Minibinder design against an Aurantimicrobium helix-turn-helix protein

The target is a helix-turn-helix domain-containing protein from Aurantimicrobium.

Target sequence: MSTDSTGLRRMFPGAGWETPAMAGAAEDIDALIDFVMLLRNTRRSEGVTQVQIAERLKTTQSSISEFERIGGDPRIQSLQRYARAMGYRVRLELEKVPSELPGQVQSPKAK

Starting binder: MSKKQRKKAIKEIKAAYPFYKNLFKVLKAMMKKEGKSDEAIRITKFKLEMLFKVQASLVIANQ

The two are predicted to dock like this:
């Protein structure tokens, strides 16, 4: 069973999720989750502890743990600060959604 | 948004909320039976909560 937000919409179509706007929102929710997971996985892969990130950001380990649990809508600055503590920068880009309707999901854009 | 439009939007949102609660109960039971982690179940709850909030915002915006 798929539990990404798009999969949830497809499994339960009667929830009022049929609009292009809801399709775009589902994609955006998944993208946020994927990015926070990327930050966490990068920290883990480089052997950096939550305590070390907390020290670099002048915050608590519990705040880092809560951030990494994925249960909020973090500000872009929060994502950027975390990445900088890891020695990374967040690069923001725009991709044009195919022109039919805002939020419409298209075939994969990856090549 | 007019007062009548706001009342209609609130009614629609209130009617949708029990659906999201029941949906999560069903999904949680299924995920537990499949041996999914507590983390995966919690993230699924978060996804449903966010979808509901977006739906509610769109109901208001479409008034």
């Amino acid at each position: 069973m798929s539990t990404d937000s798009t999969g949830l919409r497809r499994m339960f179509p009667g929830a009022g999720w049929e609009t292009p706007a809801m399709a775009g929102a589902a994609e955006d929710i998944d993208a946020l989750i994927d990015f926070v997971m990327l930050l966490r996985n990068t920290r883990r892969s480089e052997g950096v502890t939550q305590v070390q990130i907390a020290e670099r950001l002048k915050t608590t380990q519990s705040s880092i743990s809560e951030f990494e649990r994925i249960g909020g809508d973090p500000r872009i600055q929060s994502l950027q600060r975390y990445a900088r503590a890891m020695g990374y920068r967040v690069r923001l880009e725009l991709e044009k959604v195919p022109s039919e309707l805002p939020g419409q999901v298209q075939s994969p854009k990856a090549k | 948004m007019s007062k009548k439009q706001r009342k209609k939007a609130i009614k629609e949102i209130k009617a949708a909320y029990p659906f999201y609660k029941n949906l999560f109960k069903v999904l949680k039971a299924m995920m537990k039976k499949e041996g999914k982690s507590d983390e995966a179940i919690r993230i699924t709850k978060f996804k449903l909560e966010m979808l509901f909030k977006v739906q509610a915002s769109l109901v208001i915006a479409n008034q």

All structures and effects on binding are computed, not measured, and may be mistaken.

The first mutant, E39W, M50S and L51Y, ranks far lower than the starting binder, which remains the current lead. On the binder's second helix, Glu39 forms a salt bridge with target Arg40, Met50 touches target Ile29, and Leu51 rests against target Met22, Ala26 and Ile29. The mutant cannot be placed reliably, but lost charge pairing and a poorer hydrophobic fit are plausible causes.

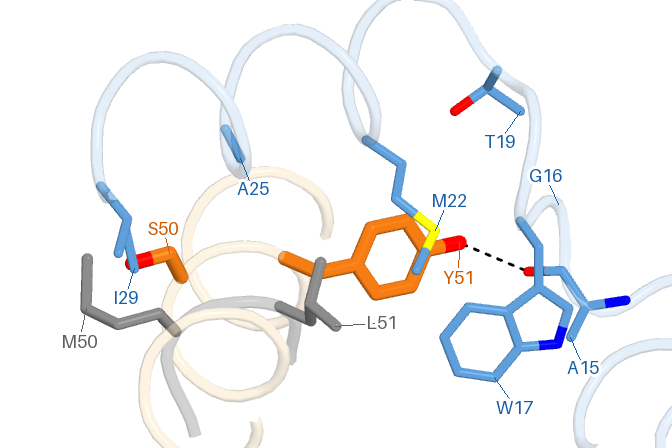
L51Y and M50S near target Trp17, Met22 and Ile29, with old side chains gray, new ones orange and target residues blue. Each close-up shows one of several predicted models, with close polar atoms joined by dashes; the text follows the consensus of the predictions, so the two can differ.

With Y20A, L23I and L27P, predicted affinity is lower, and the lead stands. The binder shifts, losing the contacts of its Tyr20 with target Trp17 and its Leu27 with target Met1, while residue 23 trades target Phe12 and Trp17 for Leu8 and Met11. Alanine removes an aromatic surface, and proline may distort the first helix.

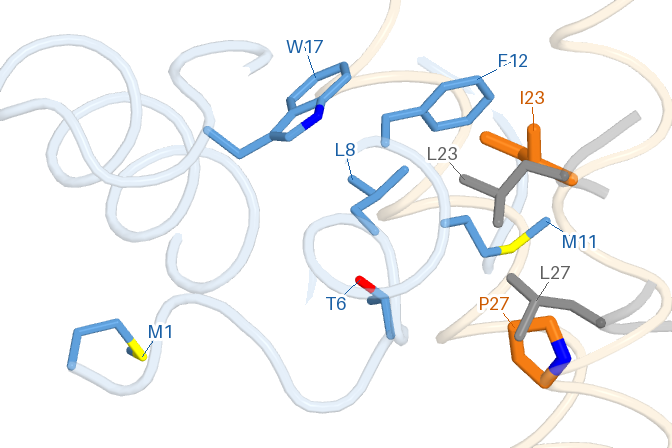
L23I and L27P beside target Met1, Leu8, Met11, Phe12 and Trp17.

The calculation strongly disfavors F19V, M30S, K47N and L48F, so they are dropped. In the lead, binder Phe19, Met30 and Leu48 touch target Ala15, Met1 and Leu8, respectively. Binder Lys47 lies along target Leu8 and Ile33 and hydrogen-bonds to the Thr3 backbone. Asparagine may be too short to do likewise, though no dependable model of the mutant complex emerges.

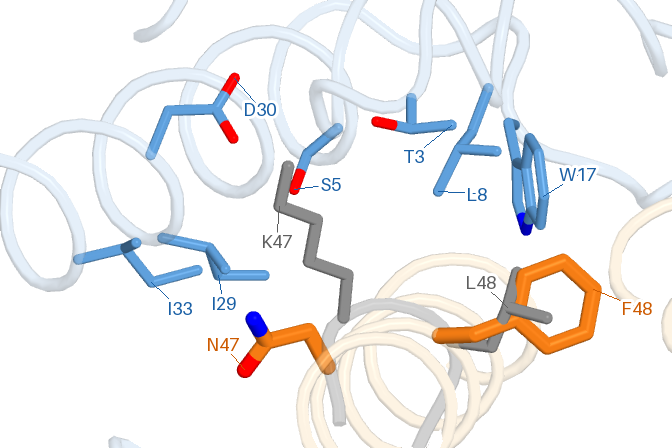
K47N and L48F overlaid on the lead's pose, near target Thr3, Leu8 and Ile33.

A mutant with V26A, R42Y, T44L and L58I scores below the lead and is set aside. Binder Arg42 hydrogen-bonds to the backbone of target Arg69 and Ile70, whereas tyrosine only lies against that stretch. Binder Leu44 picks up target Leu8 as binder Leu48 loses it, and contacts at positions 26 and 58 are unchanged. The missing hydrogen bonds may outweigh any relief from separating two arginines.

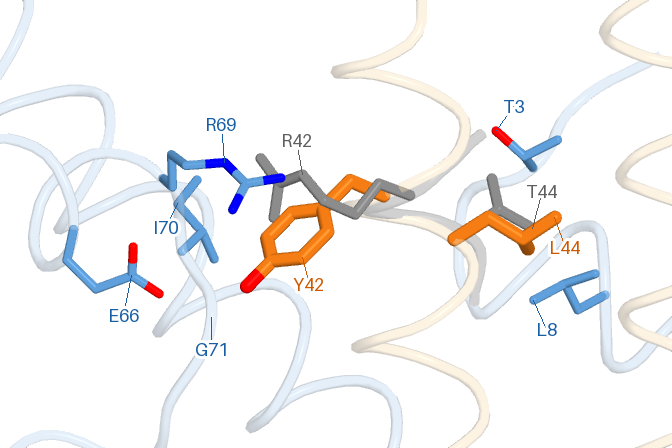
R42Y and T44L with target Leu8, Arg69, Ile70 and Gly71.

Pairing L27P with E34R makes predicted affinity much lower, and neither is kept. Binder residue 27 moves from target Met1 to Met11, residue 34 loses a faint contact with target Met1, and binder Gln55 gains target Ala15. These modest changes hardly explain the drop. Proline, unable to donate a backbone hydrogen bond, is again a suspect within the helix.

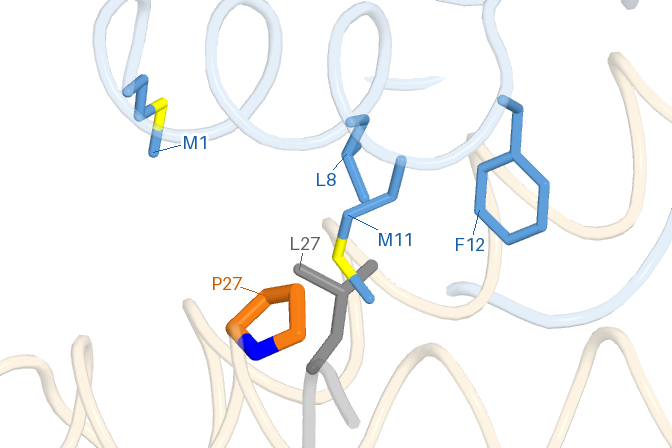
L27P near target Met1, Leu8, Met11 and Phe12.

The P18I and Q55H mutant ranks higher and becomes the current lead. Binder Gln55 touches target Met22, while histidine also reaches Gly16, perhaps because a flat ring fits well against a glycine-containing loop. Binder residue 18 has no stable contact in either form, although removing proline could steady its helix. Elsewhere, binder Glu34 gains a hydrogen bond to the target Met1 backbone and binder Met50 reaches target Asp73, while binder Leu48 and Leu58 lose their packing against target Leu8 and Ala21.

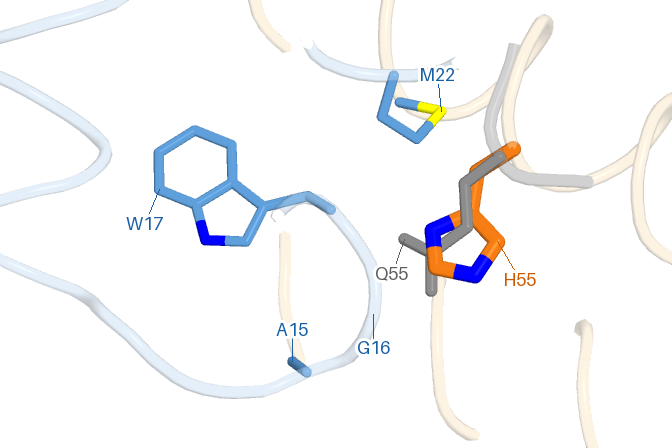
Q55H beside target Ala15, Gly16, Trp17 and Met22.

L23A, I43L and K47E together score far below this lead and are discarded. Binder Leu23 and Ile43 cover target Phe12 and Ile33 in the lead, where binder Lys47 forms a salt bridge with target Asp30. The mutant's placement is uncertain, but glutamate would be expected to repel Asp30, and alanine offers Phe12 less surface.

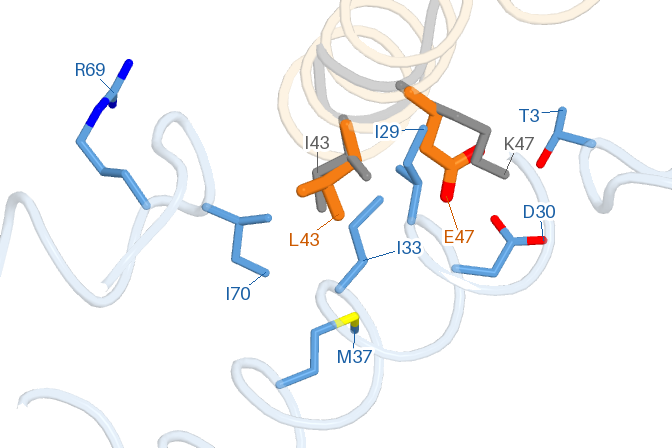
K47E and I43L superimposed on the lead's pose, with target Ile29, Asp30 and Ile33.

Predicted affinity is far lower for Y20W, M30T, F46Q and K47Y, leaving the lead unchanged. Binder Phe46 normally sits against target Ile33, Ile70, Gly71 and Gly72, a site that polar glutamine probably suits poorly. Tyrosine at 47 also forfeits the charge pairing with target Asp30. With no trustworthy mutant complex, the fate of binder Met30's contacts with target Met1 and Met11, and of binder Tyr20's marginal ones, is unknown.

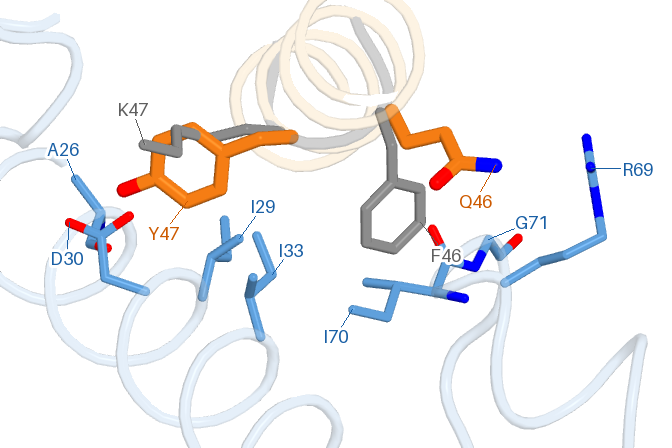
K47Y and F46Q laid over the lead's pose, near target Asp30, Ile33, Ile70 and Gly71.

The calculation favors A16S, T44K and E49R, and all three pass into the current lead. Unlike the glutamate it replaces, binder Arg49 hydrogen-bonds to the backbone of target Gly71, as suits a long side chain rich in donors. Binder Ser16 and Lys44 make no lasting contact. Binder Asn22 and Val26 gain target Phe12 and Met11, while the hydrogen bonds to target Met1 and Ile70 and binder Lys47's contact with target Ile33 disappear. The Arg49 bond is a plausible contributor, but it is not tested alone.

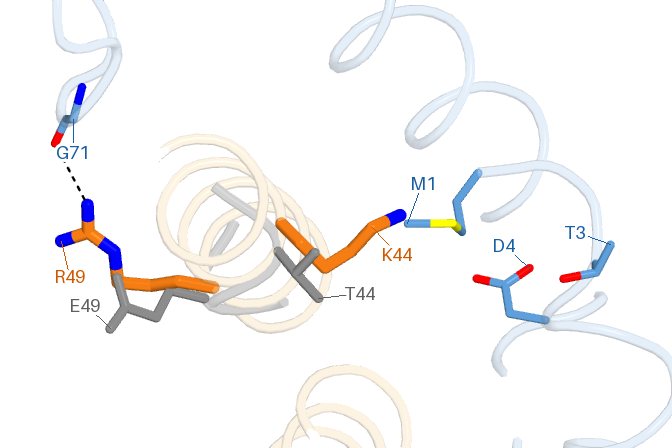
T44K and E49R with target Thr3, Asp4 and Gly71.

Combining E12Q, V26I and E34Q gives a mutant that ranks lower and is not retained. Binder Val26 rests on target Met11, whereas isoleucine only grazes target Leu8, and binder Leu58 gains target Met22. Neither glutamate, nor the glutamine replacing it, engages the target consistently, so the contacts give no clear explanation.

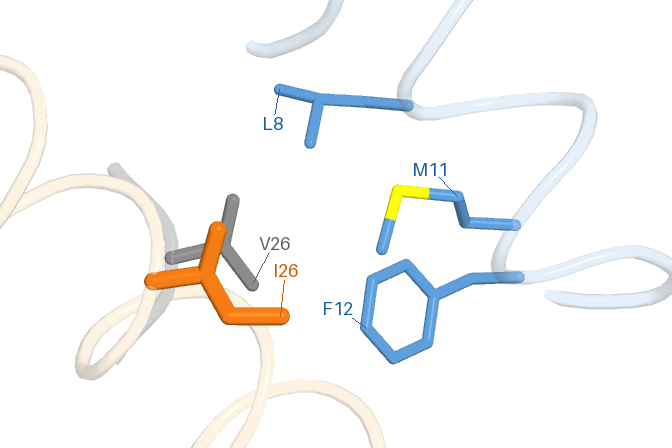
V26I near target Leu8, Met11 and Phe12.

F19M with E39H scores far below the lead, which stays in place. Binder Phe19 contacts target Phe12, Ala15 and Trp17; methionine keeps Phe12 and adds Met11 but releases the rest. Binder His39 touches target Met37 instead of pairing with Arg40, and binder Phe46 slips off target Gly71. Losing the phenyl ring, the salt bridge or both could account for the result.

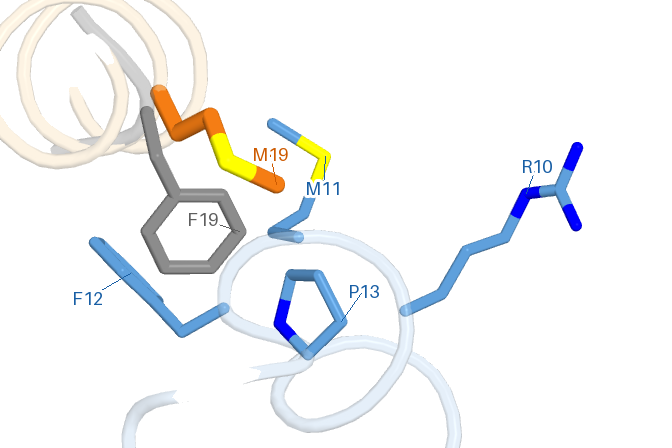
F19M with the old binder overlaid on the new pose, beside target Met11, Phe12 and Pro13.

The replacements L27I, F46K, K47Q and L58A are heavily disfavored by the calculation and go no further. Binder Leu27 and Leu58 have little contact in the lead, which points toward the other two positions. Lysine would bring charge beside target Ile33 and Ile70, and glutamine cannot form a salt bridge with target Asp30. Both are inferences, since the mutant has no well-defined binding position.

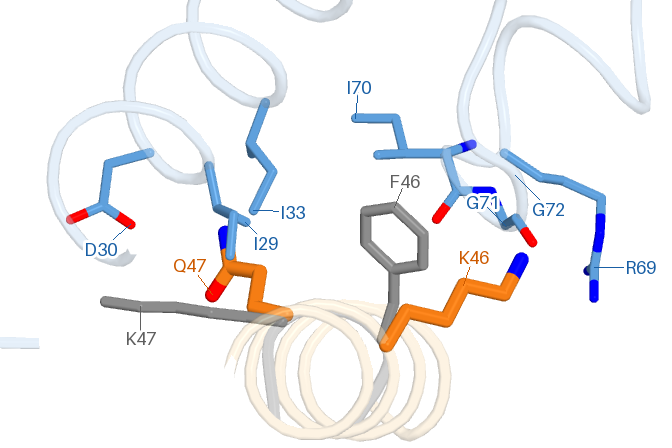
F46K and K47Q mapped onto the lead's pose, with target Asp30, Ile33 and Ile70.

For E39F, K44M, F46W and L51I, predicted affinity is much lower, so the lead holds. The mutant complex is too uncertain to interpret directly. Phenylalanine at 39 removes the partner of target Arg40, and tryptophan may be too bulky for binder Phe46's site. Branched isoleucine may also fit less well than binder Leu51 across target Met22, Ala25, Ala26 and Ile29. Binder Lys44 has no regular contact to lose.

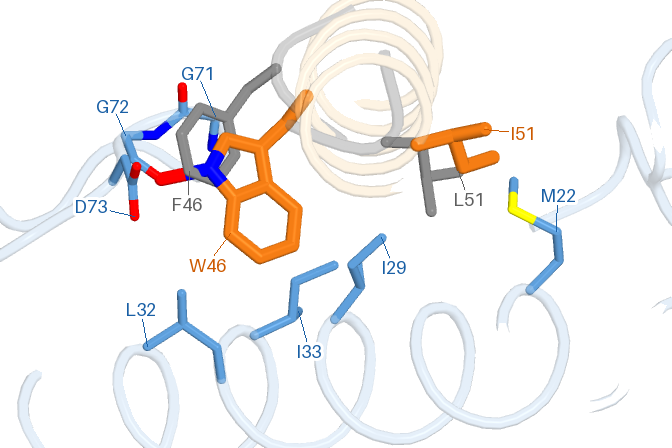
F46W and L51I among target Met22, Ile29, Ile33 and Gly72.

The E39Q and K47R mutant ranks lower and is left behind. Binder Arg47 preserves the salt bridge with target Asp30 and adds packing against Ile33, but binder Gln39 merely brushes target Arg40. Binder Phe46 also exchanges target Gly71 for Leu32 and Asp73. The lost charge at 39 is the simplest explanation, although a cost from the larger arginine cannot be excluded.

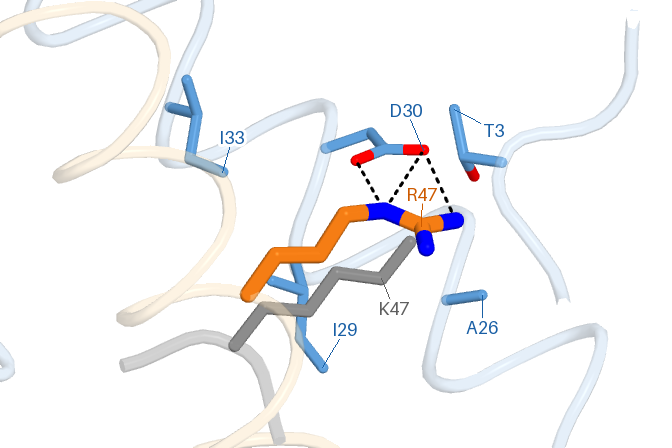
K47R beside target Ile29, Asp30 and Ile33.

With R6M, L23Y, V26I and L27E, predicted affinity is higher, and this mutant becomes the current lead. Binder residue 26 moves from target Met11 to Phe12, residue 23 loosens its contact with target Leu8, and residues 6 and 27 still lack steady partners. Nearby, binder Ser16 gains a hydrogen bond to target Trp17, binder Tyr20 settles against the same tryptophan, and binder Phe19 reaches target Gly14. The benefit may thus come indirectly, from better seating of the first helix along this loop. V26I also appears in an earlier, lower-ranking mutant, so it cannot be called helpful on its own.

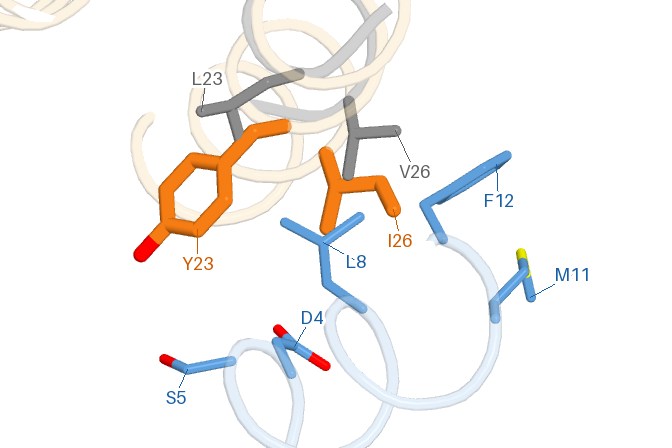
V26I and L23Y near target Leu8, Met11 and Phe12.

S16M, F46N and H55Y score far below the new lead and are rejected. In a shifted complex, binder Met16 substitutes nonpolar contact for the hydrogen bond to target Trp17. Binder Asn46 bonds to the target Ile70 backbone but gives up the ring's broad packing. Binder His55 hydrogen-bonds to the target Ala15 backbone and touches Gly16, Trp17 and Met22, of which tyrosine retains only Met22. The new contacts apparently cannot offset these losses.

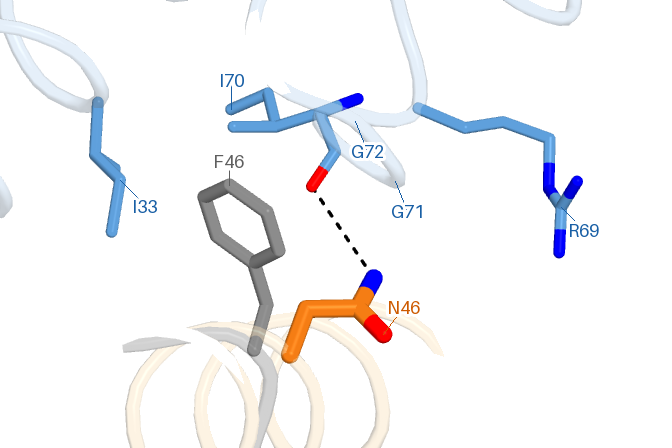
F46N with target Ile33, Ile70, Gly71 and Gly72.

A mutant carrying A15G, F19L, R42I and F52H ranks much lower and is not adopted. In the lead, binder Phe19 and Phe52 both touch target Trp17, and binder Arg42 hydrogen-bonds to the target Arg69 backbone. The calculation finds no convincing placement for the mutant. Leucine and histidine may cover Trp17 less well, isoleucine's side chain cannot hydrogen-bond, and glycine may loosen the first helix.

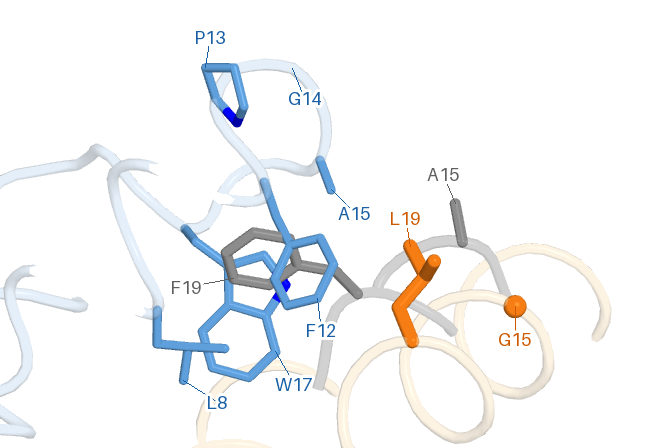
F19L and A15G overlaid on the lead's pose, near target Phe12, Gly14, Ala15 and Trp17.

The calculation strongly disfavors S16L, I26A and R42Y, and the lead is retained. As the binder moves, its Leu16 touches target Phe12 instead of bonding to Trp17, and its shortened residue 26 loses Phe12. Binder Tyr42 again lies against target Arg69 without a backbone hydrogen bond. Both R42Y mutants are consistent with a preference for arginine, though neither isolates it.

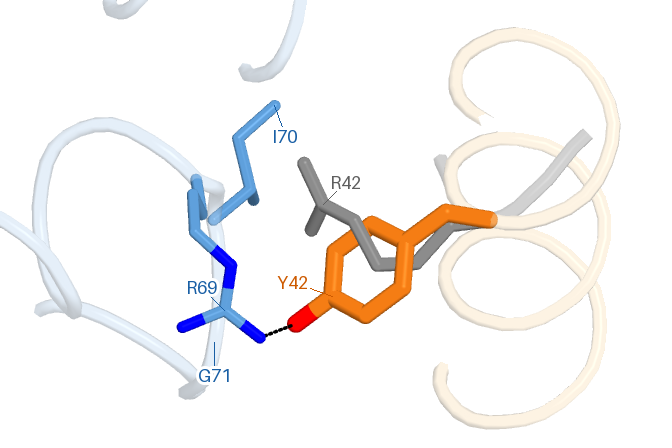
R42Y beside target Arg69, Ile70 and Gly71.

Predicted affinity is far lower with M50S and H55T, so neither is carried forward. Binder Ser50 keeps target Ile29 but loses Asp73. Binder Thr55 touches target Phe12 in place of histidine's contacts with Ala15, Gly16, Trp17 and Met22. The binder repositions and its Ser16 no longer bonds to target Trp17, suggesting that the shorter side chains cannot maintain the lead's alignment.

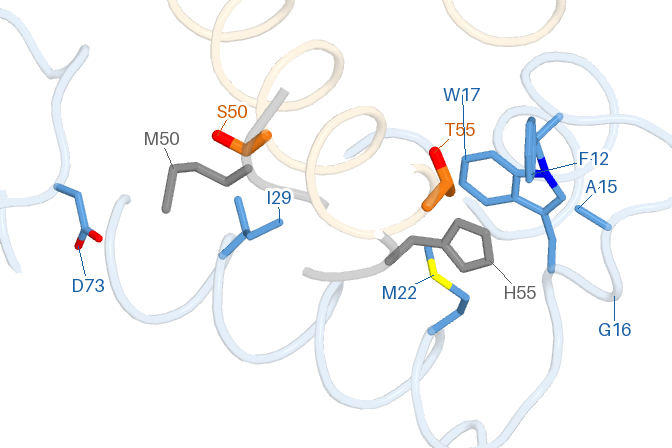
H55T and M50S with target Phe12, Trp17, Met22, Ile29 and Asp73.

The best design overall carries R6M, A16S, P18I, L23Y, V26I, L27E, T44K, E49R and Q55H. It ranks far higher than the starting binder, and its interface is predicted with confidence.

Final binder: MSKKQMKKAIKEIKASYIFYKNYFKIEKAMMKKEGKSDEAIRIKKFKLRMLFKVHASLVIANQ

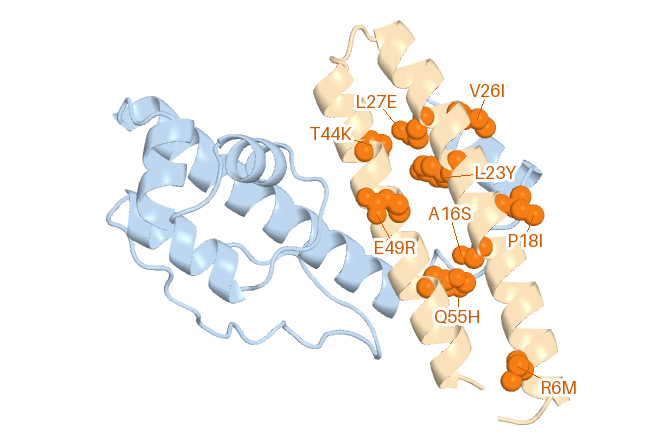
The final complex, with the target pale blue, the binder pale orange and side chains that differ from the start as orange spheres.

The predictions favor a binder that covers both the target's hydrophobic helix face and its loop from Phe12 to Trp17. On the binder's second helix, that means phenylalanine at 46 against target Ile33 and Ile70 to Gly72, with nonpolar Ile43, Met50, Leu51 and Val54 along the face from target Met22 to Ile33. At the loop, the favored arrangement surrounds target Trp17 with binder Phe19, Tyr20, Phe52 and His55. Binder Ser16 and His55 supply hydrogen bonds there, while binder Asn22 and Ile26 cover target Phe12.

The preferred polar partners are an acid at binder position 39 for target Arg40, a positive side chain at 47 for target Asp30, and arginine at 42 for the target Arg69 backbone. The calculation disfavors mutants that remove those pairings, put proline at 27, place polar or larger residues at 46, or replace binder Phe19 or His55. Because every mutant combines replacements, each preference at a single position remains an inference.